Side-chain substitutions in an antibody Fv against a RelE/ParE family toxin

A tyrosine on a helix of the target, ringed by the antibody's light chain, marks one side of an otherwise largely acidic site. The target is a type II toxin-antitoxin system RelE/ParE family toxin from Chloroflexota. All structures are models, and all binding outcomes are predictions drawn from them.

Target sequence: MMLNERPEPVYEVKTASRRVERQLDKVDDEIYPKVAEAIESPADNPRPFGVKKLAGRVHRIRVGPYRIIYSIYDREKVVVIDKVDRRKERTHRQF

Starting Fv: VH: QVQLVQSGAEVQKPGASVKVSCKASGYKFTYYIINWVRQATGQGLEWMGWMNPNDDETGYAQKFQGRVTLTRNTSISTAYMELTSLRSEDTAVYYCATNTGVFYGLRAHLEYWGQGTLVTVSS VL: DIQLTQSPSSLSASVGDSVTITCRASQGIKNNLAWYQQRPGKVPEVLIYAASKLASGVPSRFSGSGSGTDFTLTISSLQPEDVATYYCQKGYFYPLTFGQGTRLEIK

The predicted pose of the binder on its target:
């Protein structure tokens, strides 16, 4: 068995804007590693276990007190991270 | 196997330009960001910029803005770094490097490195 | 831009010693720190990513810890082949930033 090649991602993951980077700055240090892993996971599977479709292309994954809102572009093989926010607010209404 | 193979050493005069190539193999070239890093003799590592081979988007370190241009040719899986208006402090080994992460800046450690290209700028 | 400051700038130790190198970020970067080893005449190689995760093929005598602004690389049971310069690197969004390096020699 020859496993020297890097696995190919199914989807490219990118942020919608620098605002998402600022939202990541606000994530608690203790839970940040899990949030980071959840943001990367759509590259391999854009609809992982626990994802919720909100409207159209828009989906949500929860990580502790945080919500990660992202859009799936299946034709383009792209996932865009729209928002990373605490669950206290109605995040999906703000698109 | 992931490989990044760079063009050979260059000697240039002050004021000239240099273009270093970096040929990728062993992975889908358009899937991962190529970074460029340089190291002057006996000095530390200095990040120069990134280039996304999928859409040719780039970002440059402030120090190099206006002098560096990062490009690619996807048909031959090759990235290029061009540095203009060379001066003696540009003498360094130039590396291309890539990262297996799929999220641009998050966990952007540089997993695979080219062998380096020595660029010497001498008067 | 976020600066990374390594300490010490250089050190000398004996085979079998345990050594610790620190990296301090000017602002919090969560766990987005990597450590590299550059042996004389070689290209840099990643040792640690995400502050504490060991890269593939790296000996277990290397370990990393820390989060936020303060990070450490520890080499337990130093070996002759560990003669190198060690760099920390911030991977928390662009621009990427390297520490100034720590040169390790064997007595």
């Amino acid at each position: 068995m020859m496993l020297n090649e890097r696995p190919e991602p199914v989807y490219e993951v990118k942020t919608a804007s620098r605002r998402v980077e600022r939202q990541l700055d606000k994530v608690d240090d203790e839970i940040y590693p899990k949030v980071a892993e959840a943001i990367e996971s759509p590259a391999d599977n854009p609809r992982p276990f626990g994802v919720k479709k909100l409207a159209g292309r828009v989906h949500r994954i929860r990580v502790g007190p945080y919500r990660i809102i992202y859009s799936i572009y299946d034709r383009e093989k792209v996932v865009v991270i729209d928002k990373v926010d605490r669950r206290k607010e109605r995040t999906h209404r703000q698109f | 196997q992931v490989q990044l193979v760079q063009s050979g050493a260059e000697v240039q005069k002050p004021g000239a330009s240099v273009k270093v190539s970096c040929k990728a193999s062993g992975y889908k070239f358009t899937y991962y960001i190529i970074n460029w890093v340089r190291q002057a003799t006996g000095q530390g590592l200095e990040w120069m910029g990134w280039m996304n081979p999928n859409d040719d988007e780039t970002g440059y370190a402030q120090k190099f803005q206006g002098r560096v241009t990062l490009t690619r040719n996807t048909s031959i899986s090759t990235a290029y770094m061009e540095l203009t208006s060379l001066r003696s402090e540009d003498t360094a080994v130039y590396y291309c490097a890539t990262n297996t992460g799929v999220f641009y800046g998050l966990r952007a450690h540089l997993e695979y490195w080219g062998q380096g290209t020595l660029v010497t700028v001498s008067s | 831009d976020i600066q990374l400051t390594q300490s010490p700038s250089s050190l000398s130790a004996s085979v079998g010693d345990s050594v610790t190198i620190t990296c301090r970020a000017s602002q919090g970067i969560k766990n987005n720190l990597a450590w590299y080893q550059q042996r004389p005449g070689k290209v840099p190689e990643v040792l640690i990513y995400a502050a504490s995760k060991l890269a593939s093929g790296v000996p277990s005598r290397f370990s990393g810890s820390g989060s936020g602004t303060d990070f450490t690389l520890t080499i337990s049971s130093l070996q002759p082949e560990d003669v190198a310069t060690y760099y920390c690197q911030k991977g928390y969004f662009y621009p990427l930033t390297f520490g100034q390096g720590t040169r390790l020699e064997i007595k």

Numbering runs sequentially along each chain. Initially, the light chain surrounds target Tyr32, while the heavy chain covers the loop at Arg6 to Pro9, the following strand and the helix bearing Glu40. Each step modifies the current lead, beginning with this Fv.

Step 1 yields a binder bearing heavy-chain I33Y, which is predicted to stick to the target better than the starting design. Ile33, in CDR-H1, has no steady contact, whereas the longer tyrosine hydrogen-bonds to target Glu12. A hydroxyl suits this carboxylate and plausibly explains the gain. The substitution is carried forward.

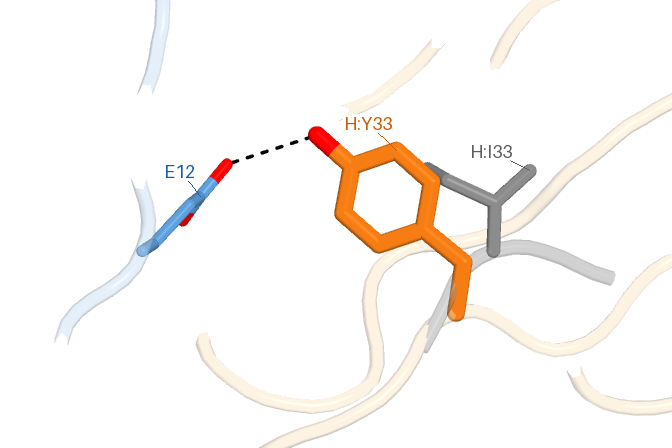
Heavy-chain I33Y beside target Glu12, with the old side chain gray, the new one orange and target residues blue. Throughout, dashed lines are the polar contacts of just the one model drawn; the text counts only contacts that most of the models share.

Step 2 introduces heavy-chain Y27L, T100R and F103A, and predicted affinity improves. In CDR-H3, Thr100 only grazes target Arg6. Arg100 packs against Arg6 and Pro9 despite the nearby like charge, hydrogen-bonds to the Pro7 backbone and forms a salt bridge with Asp44. Ala103 trades the phenylalanine's packing on target Val13, Lys14, Thr15 and Ile39 for a backbone hydrogen bond with Val13. In CDR-H1, Leu27 gives up packing on target Arg6 and just brushes Glu8. The pose shifts, and heavy-chain Tyr31 gains contacts with target Val10 and Tyr11. All three substitutions are kept, with their separate contributions unresolved.

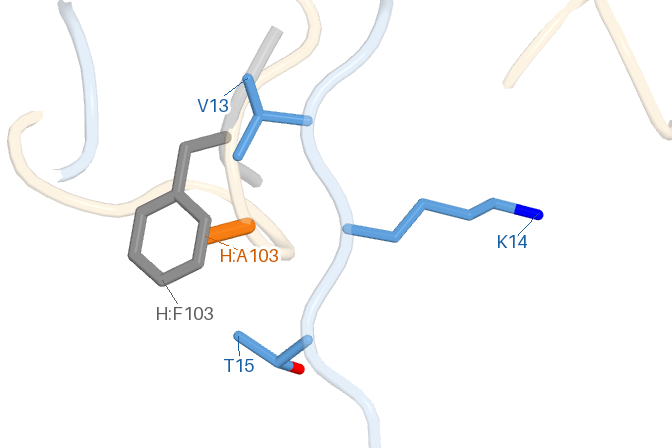
Heavy-chain F103A near target Val13, Lys14 and Thr15, with the old binder superposed on the new pose.

Step 3 combines heavy-chain L27V and Y104F with light-chain F93V, and modelling places it far below the current lead. Val27 has no steady contact. In CDR-L3, Val93 loses the phenylalanine's packing on target Glu21 and Leu24. Heavy-chain Phe104 takes up that patch, whereas Tyr104 only skims target Thr15. The pose moves, and CDR-H1 loses contacts with target Glu8 and Pro9, so the cost may be spread across the interface.

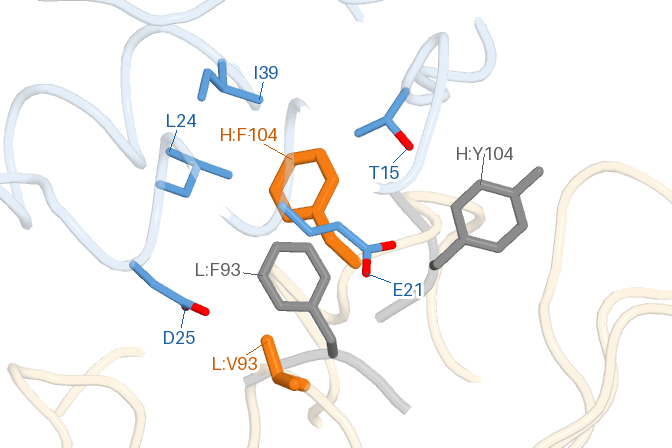
Heavy-chain Y104F and light-chain F93V with target Thr15, Glu21 and Leu24.

In step 4, the binder bearing heavy-chain N52D is expected to bind better than the current lead. This CDR-H2 residue exchanges a hydrogen bond to target Glu12 for a salt bridge with Lys14. Heavy-chain Glu57 also pairs with that lysine, and Leu106 regains packing on target Ala36. The acidic cluster around Lys14 apparently outweighs repulsion from Glu12. This variant becomes the current lead.

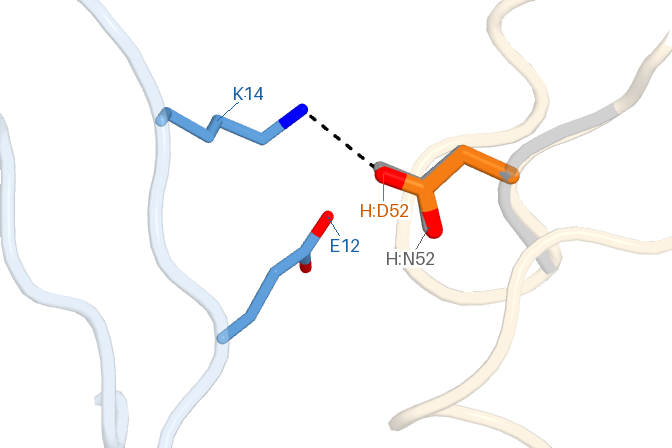
Heavy-chain N52D with target Glu12 and Lys14.

Step 5 introduces heavy-chain K28Y, R100F and G101Q, and computed affinity falls sharply. The complex cannot be modelled with confidence, so the new contacts are unknown. In the current lead, Lys28 rests on target Glu8, Arg100 pairs with Asp44, and Gly101 makes a backbone hydrogen bond with Val13. Lost charge and added bulk are both possible causes.

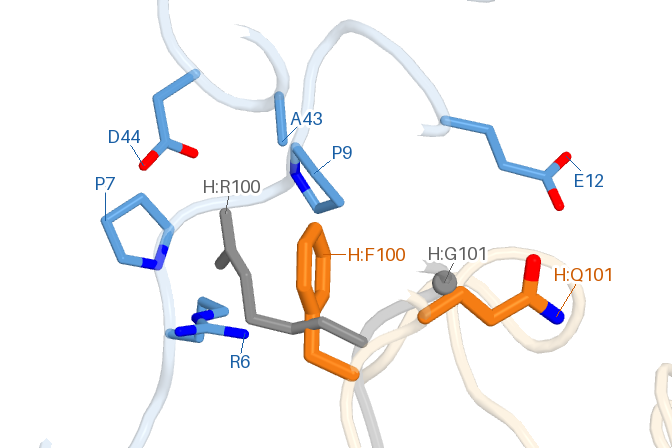
Heavy-chain R100F and G101Q near target Arg6, Pro9, Glu12 and Asp44.

Modelling of step 6, heavy-chain R107D with light-chain N31S and F93S, puts it far below the current lead. In CDR-H3, Arg107 packs on target Ala36 and forms a salt bridge with Glu40; Asp107 instead sets a negative charge against that glutamate. Ser31 in CDR-L1 loses packing on target Tyr32 and hardly reaches Pro33, while Ser93 leaves Glu21 and Leu24. Repulsion and lost packing probably both contribute.

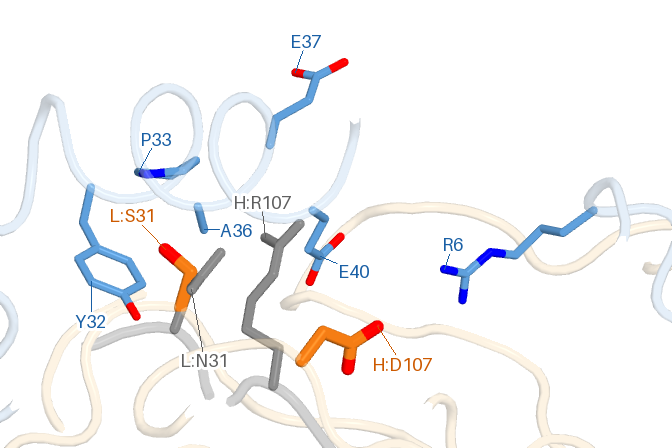
Heavy-chain R107D and light-chain N31S with target Tyr32, Pro33, Ala36 and Glu40.

With heavy-chain R107K in step 7, the binder is predicted to hold the target less well than the current lead. Lysine keeps the Ala36 contact and the Glu40 salt bridge but no longer packs against Glu40. Heavy-chain Leu106 also loses target Ala36, and light-chain Tyr92 stops packing on target Asp25. Arginine's broad, flat guanidinium group seems to supply a fit that charge alone does not.

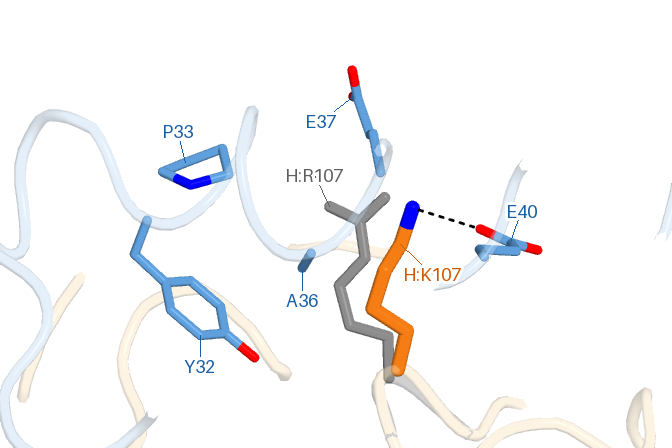
Heavy-chain R107K with target Ala36, Glu37 and Glu40.

Step 8 introduces heavy-chain Y31R, and predicted affinity is maintained. Tyr31 lies across target Pro9, Val10, Tyr11, Glu12 and Lys77. Arginine retains packing on Pro9 and Tyr11 and the hydrogen bond to the Val10 backbone, suggesting that the ring's wider coverage adds little. The current lead is unchanged.

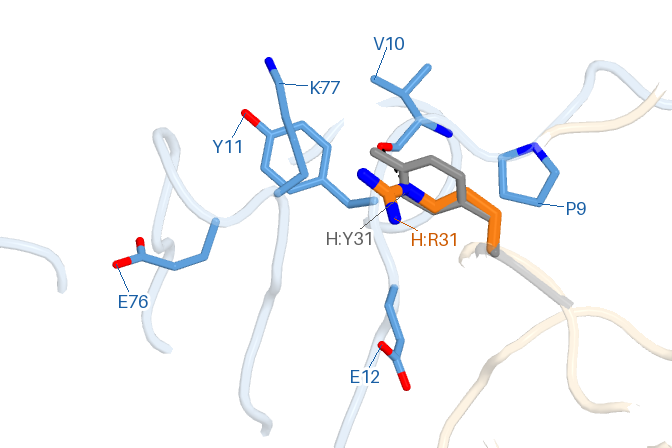
Heavy-chain Y31R with target Pro9, Val10, Tyr11, Glu12 and Lys77.

In step 9, modelling places heavy-chain Y31H about level with the current lead. The smaller ring still packs on target Pro9, Val10 and Tyr11 and keeps the Val10 hydrogen bond. Contact with Glu12 and Lys77 again appears dispensable, and the current lead stays.

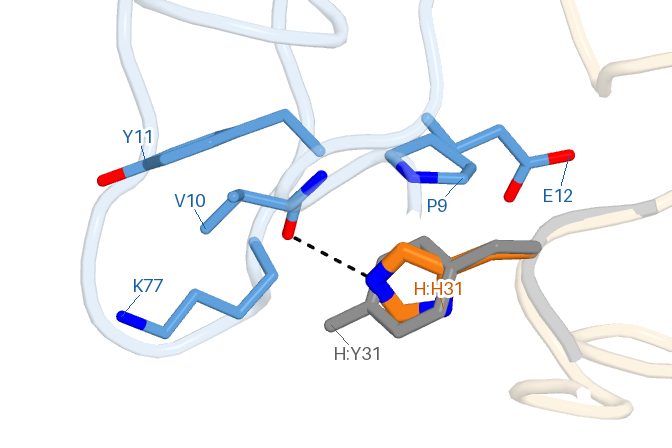
Heavy-chain Y31H with target Pro9, Val10, Tyr11, Glu12 and Lys77.

The step 10 binder, bearing heavy-chain L27Y and R107D with light-chain F93S, is expected to bind far worse than the current lead. No reliable pose emerges. Position 27 reverts from a leucine that brushes target Glu8, while the other substitutions remove the partners of Glu40 and of Glu21 and Leu24. That pair recurs from step 6, which implicates it without separating its members.

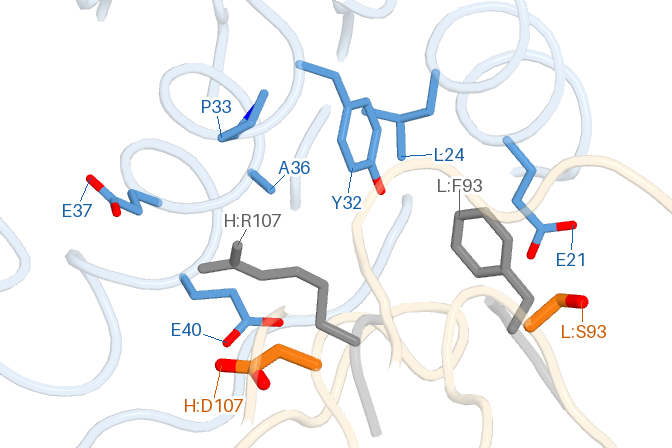
Heavy-chain R107D and light-chain F93S near target Glu21, Leu24, Ala36 and Glu40.

Step 11 introduces heavy-chain R100W, and computed affinity drops steeply. Tryptophan packs on target Arg6, Pro9, Glu40 and Ala43 but lacks the Asp44 salt bridge and the Pro7 hydrogen bond. Neighboring heavy-chain Gly101 also loses its backbone bond to target Val13. Broader packing apparently cannot replace arginine's polar interactions.

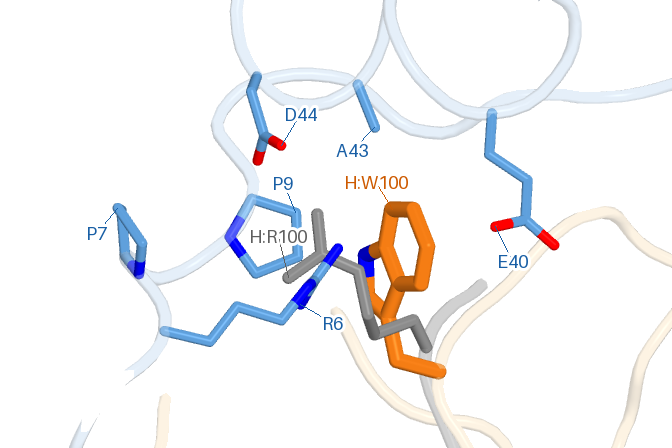
Heavy-chain R100W with target Arg6, Pro7, Pro9, Glu40, Ala43 and Asp44.

Modelling of heavy-chain L106I in step 12 ranks it below the current lead. Leu106 in CDR-H3 fits against target Leu24, Ala36 and Ile39. Isoleucine, which branches closer to the backbone, misses Ala36, and light-chain Tyr92 loses its packing on target Asp25. This hydrophobic patch seems sensitive to shape.

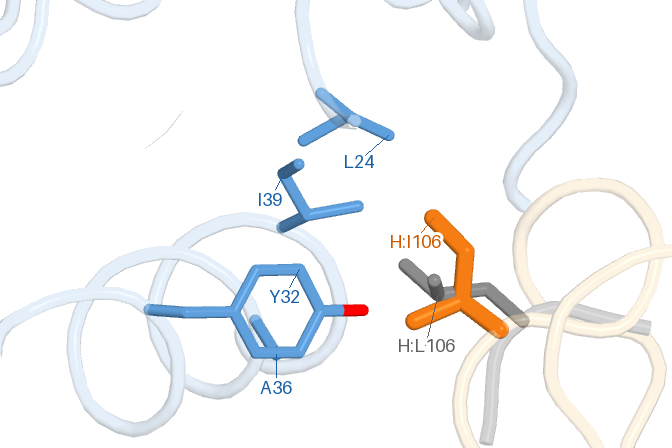
Heavy-chain L106I with target Leu24, Ala36 and Ile39.

In step 13, the binder bearing light-chain Y49F is predicted to bind about as well as the current lead. This framework position only grazes target Arg6 with either ring, so the hydroxyl probably contributes little. The substitution is not adopted.

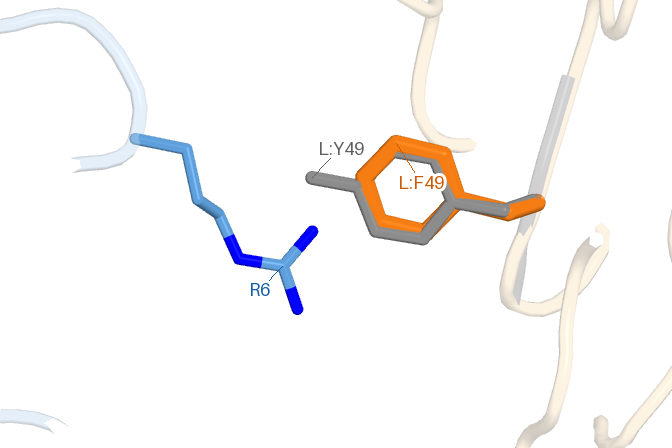
Light-chain Y49F beside target Arg6.

Step 14 introduces heavy-chain Y32V, R100L and R107I, and predicted affinity worsens greatly. The model gives no dependable pose. In the current lead, heavy-chain Tyr32 hydrogen-bonds to target Glu8 and packs on Glu8 and Pro9, while the arginines pair with Asp44 and Glu40. Aliphatic side chains cannot make these polar bonds, although the individual costs are unknown.

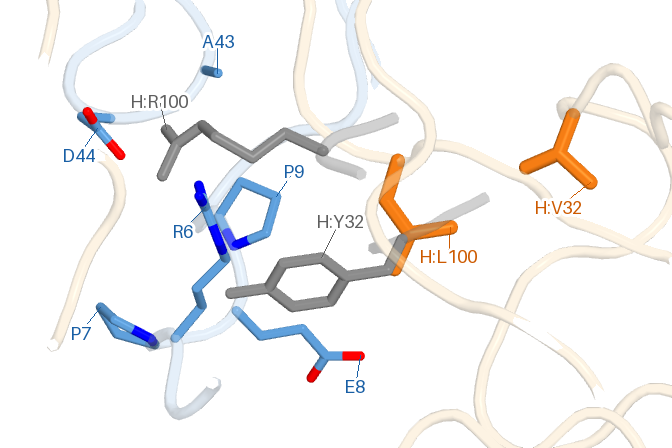
Heavy-chain R100L and Y32V near target Arg6, Glu8, Pro9 and Asp44.

In step 15, modelling places heavy-chain R100A far below the current lead. Alanine makes no steady contact, giving up the interactions with target Arg6, Pro7, Pro9 and Asp44. Because small and bulky replacements both fare poorly, arginine's combination of reach, charge and hydrogen bonding is probably what matters.

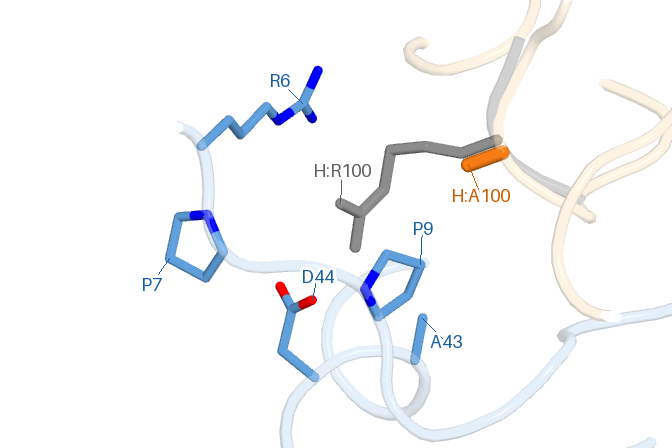
Heavy-chain R100A with target Arg6, Pro7, Pro9 and Asp44.

The binder bearing light-chain K30T in step 16 is expected to bind far worse than the current lead. Lys30 in CDR-L1 hydrogen-bonds to the backbones of target Asp25 and Val27, packs on Asp25 and Tyr32, and forms a salt bridge with Asp29. The variant has no trustworthy pose, but short, neutral threonine presumably cannot sustain this network.

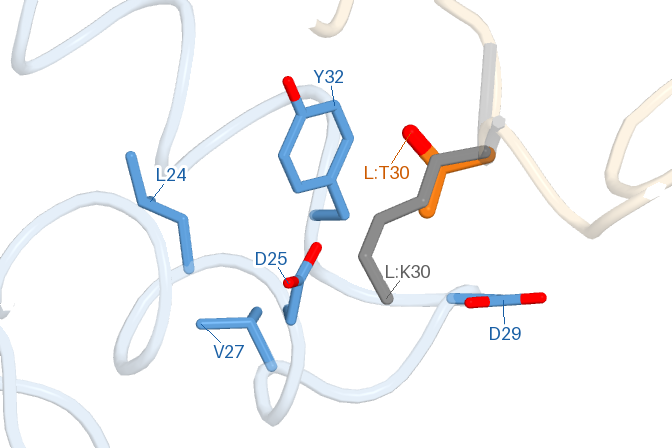
Light-chain K30T, superposed on the earlier design's pose, near target Asp25, Val27, Asp29 and Tyr32.

Step 17 introduces heavy-chain Y31N, and computed affinity is essentially unchanged. Of the tyrosine's partners, asparagine keeps only target Pro9, packing against it and hydrogen-bonding to its backbone. Every residue tried here retains Pro9 packing and a bond to the target backbone, which may suffice. Tyr31 is retained.

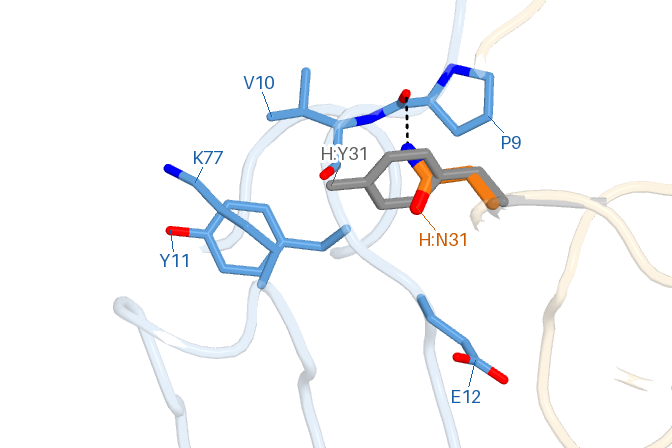
Heavy-chain Y31N with target Pro9, Val10 and Tyr11.

The best design is the step 4 variant, carrying heavy-chain Y27L, I33Y, N52D, T100R and F103A. Its interface is modelled with confidence, and it is predicted to bind far better than the starting Fv. The hydrogen bond from heavy-chain Tyr33 to target Glu12 is not among its steady contacts.

Final Fv: VH: QVQLVQSGAEVQKPGASVKVSCKASGLKFTYYYINWVRQATGQGLEWMGWMDPNDDETGYAQKFQGRVTLTRNTSISTAYMELTSLRSEDTAVYYCATNRGVAYGLRAHLEYWGQGTLVTVSS VL: DIQLTQSPSSLSASVGDSVTITCRASQGIKNNLAWYQQRPGKVPEVLIYAASKLASGVPSRFSGSGSGTDFTLTISSLQPEDVATYYCQKGYFYPLTFGQGTRLEIK

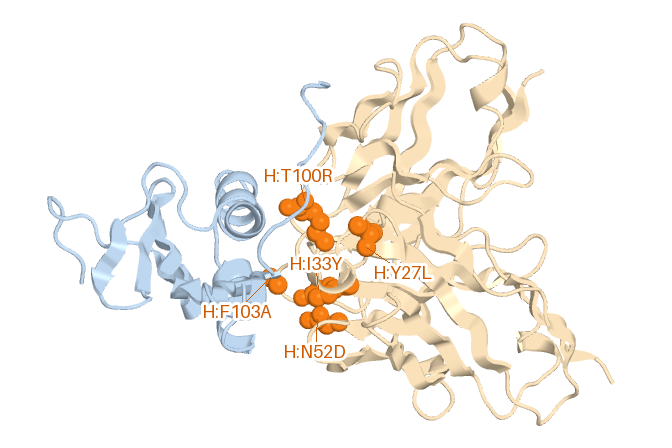
The final complex, with the target pale blue, the binder pale orange and side chains that differ from the start as orange spheres.

The predictions favor long, positively charged side chains at the target's acidic sites: heavy-chain Arg100 for Asp44 and the Pro7 backbone, heavy-chain Arg107 for Glu40, and light-chain Lys30 for Asp29 and the adjacent backbone. Target Lys14 calls for acidic partners in CDR-H2, including Asp52. Heavy-chain Leu106 suits the Leu24, Ala36 and Ile39 patch, and small residues at heavy-chain 101 and 103 accompany backbone pairing with target Val13. Light-chain Phe93 appears worth keeping against Glu21 and Leu24, although it is changed only in combinations. Heavy-chain position 31 tolerates varied polar and aromatic residues, and light-chain position 49 accepts either ring tried. The models argue against neutral replacements for heavy-chain Arg100 or light-chain Lys30, an acid facing target Glu40, and even the conservative heavy-chain substitutions R107K and L106I.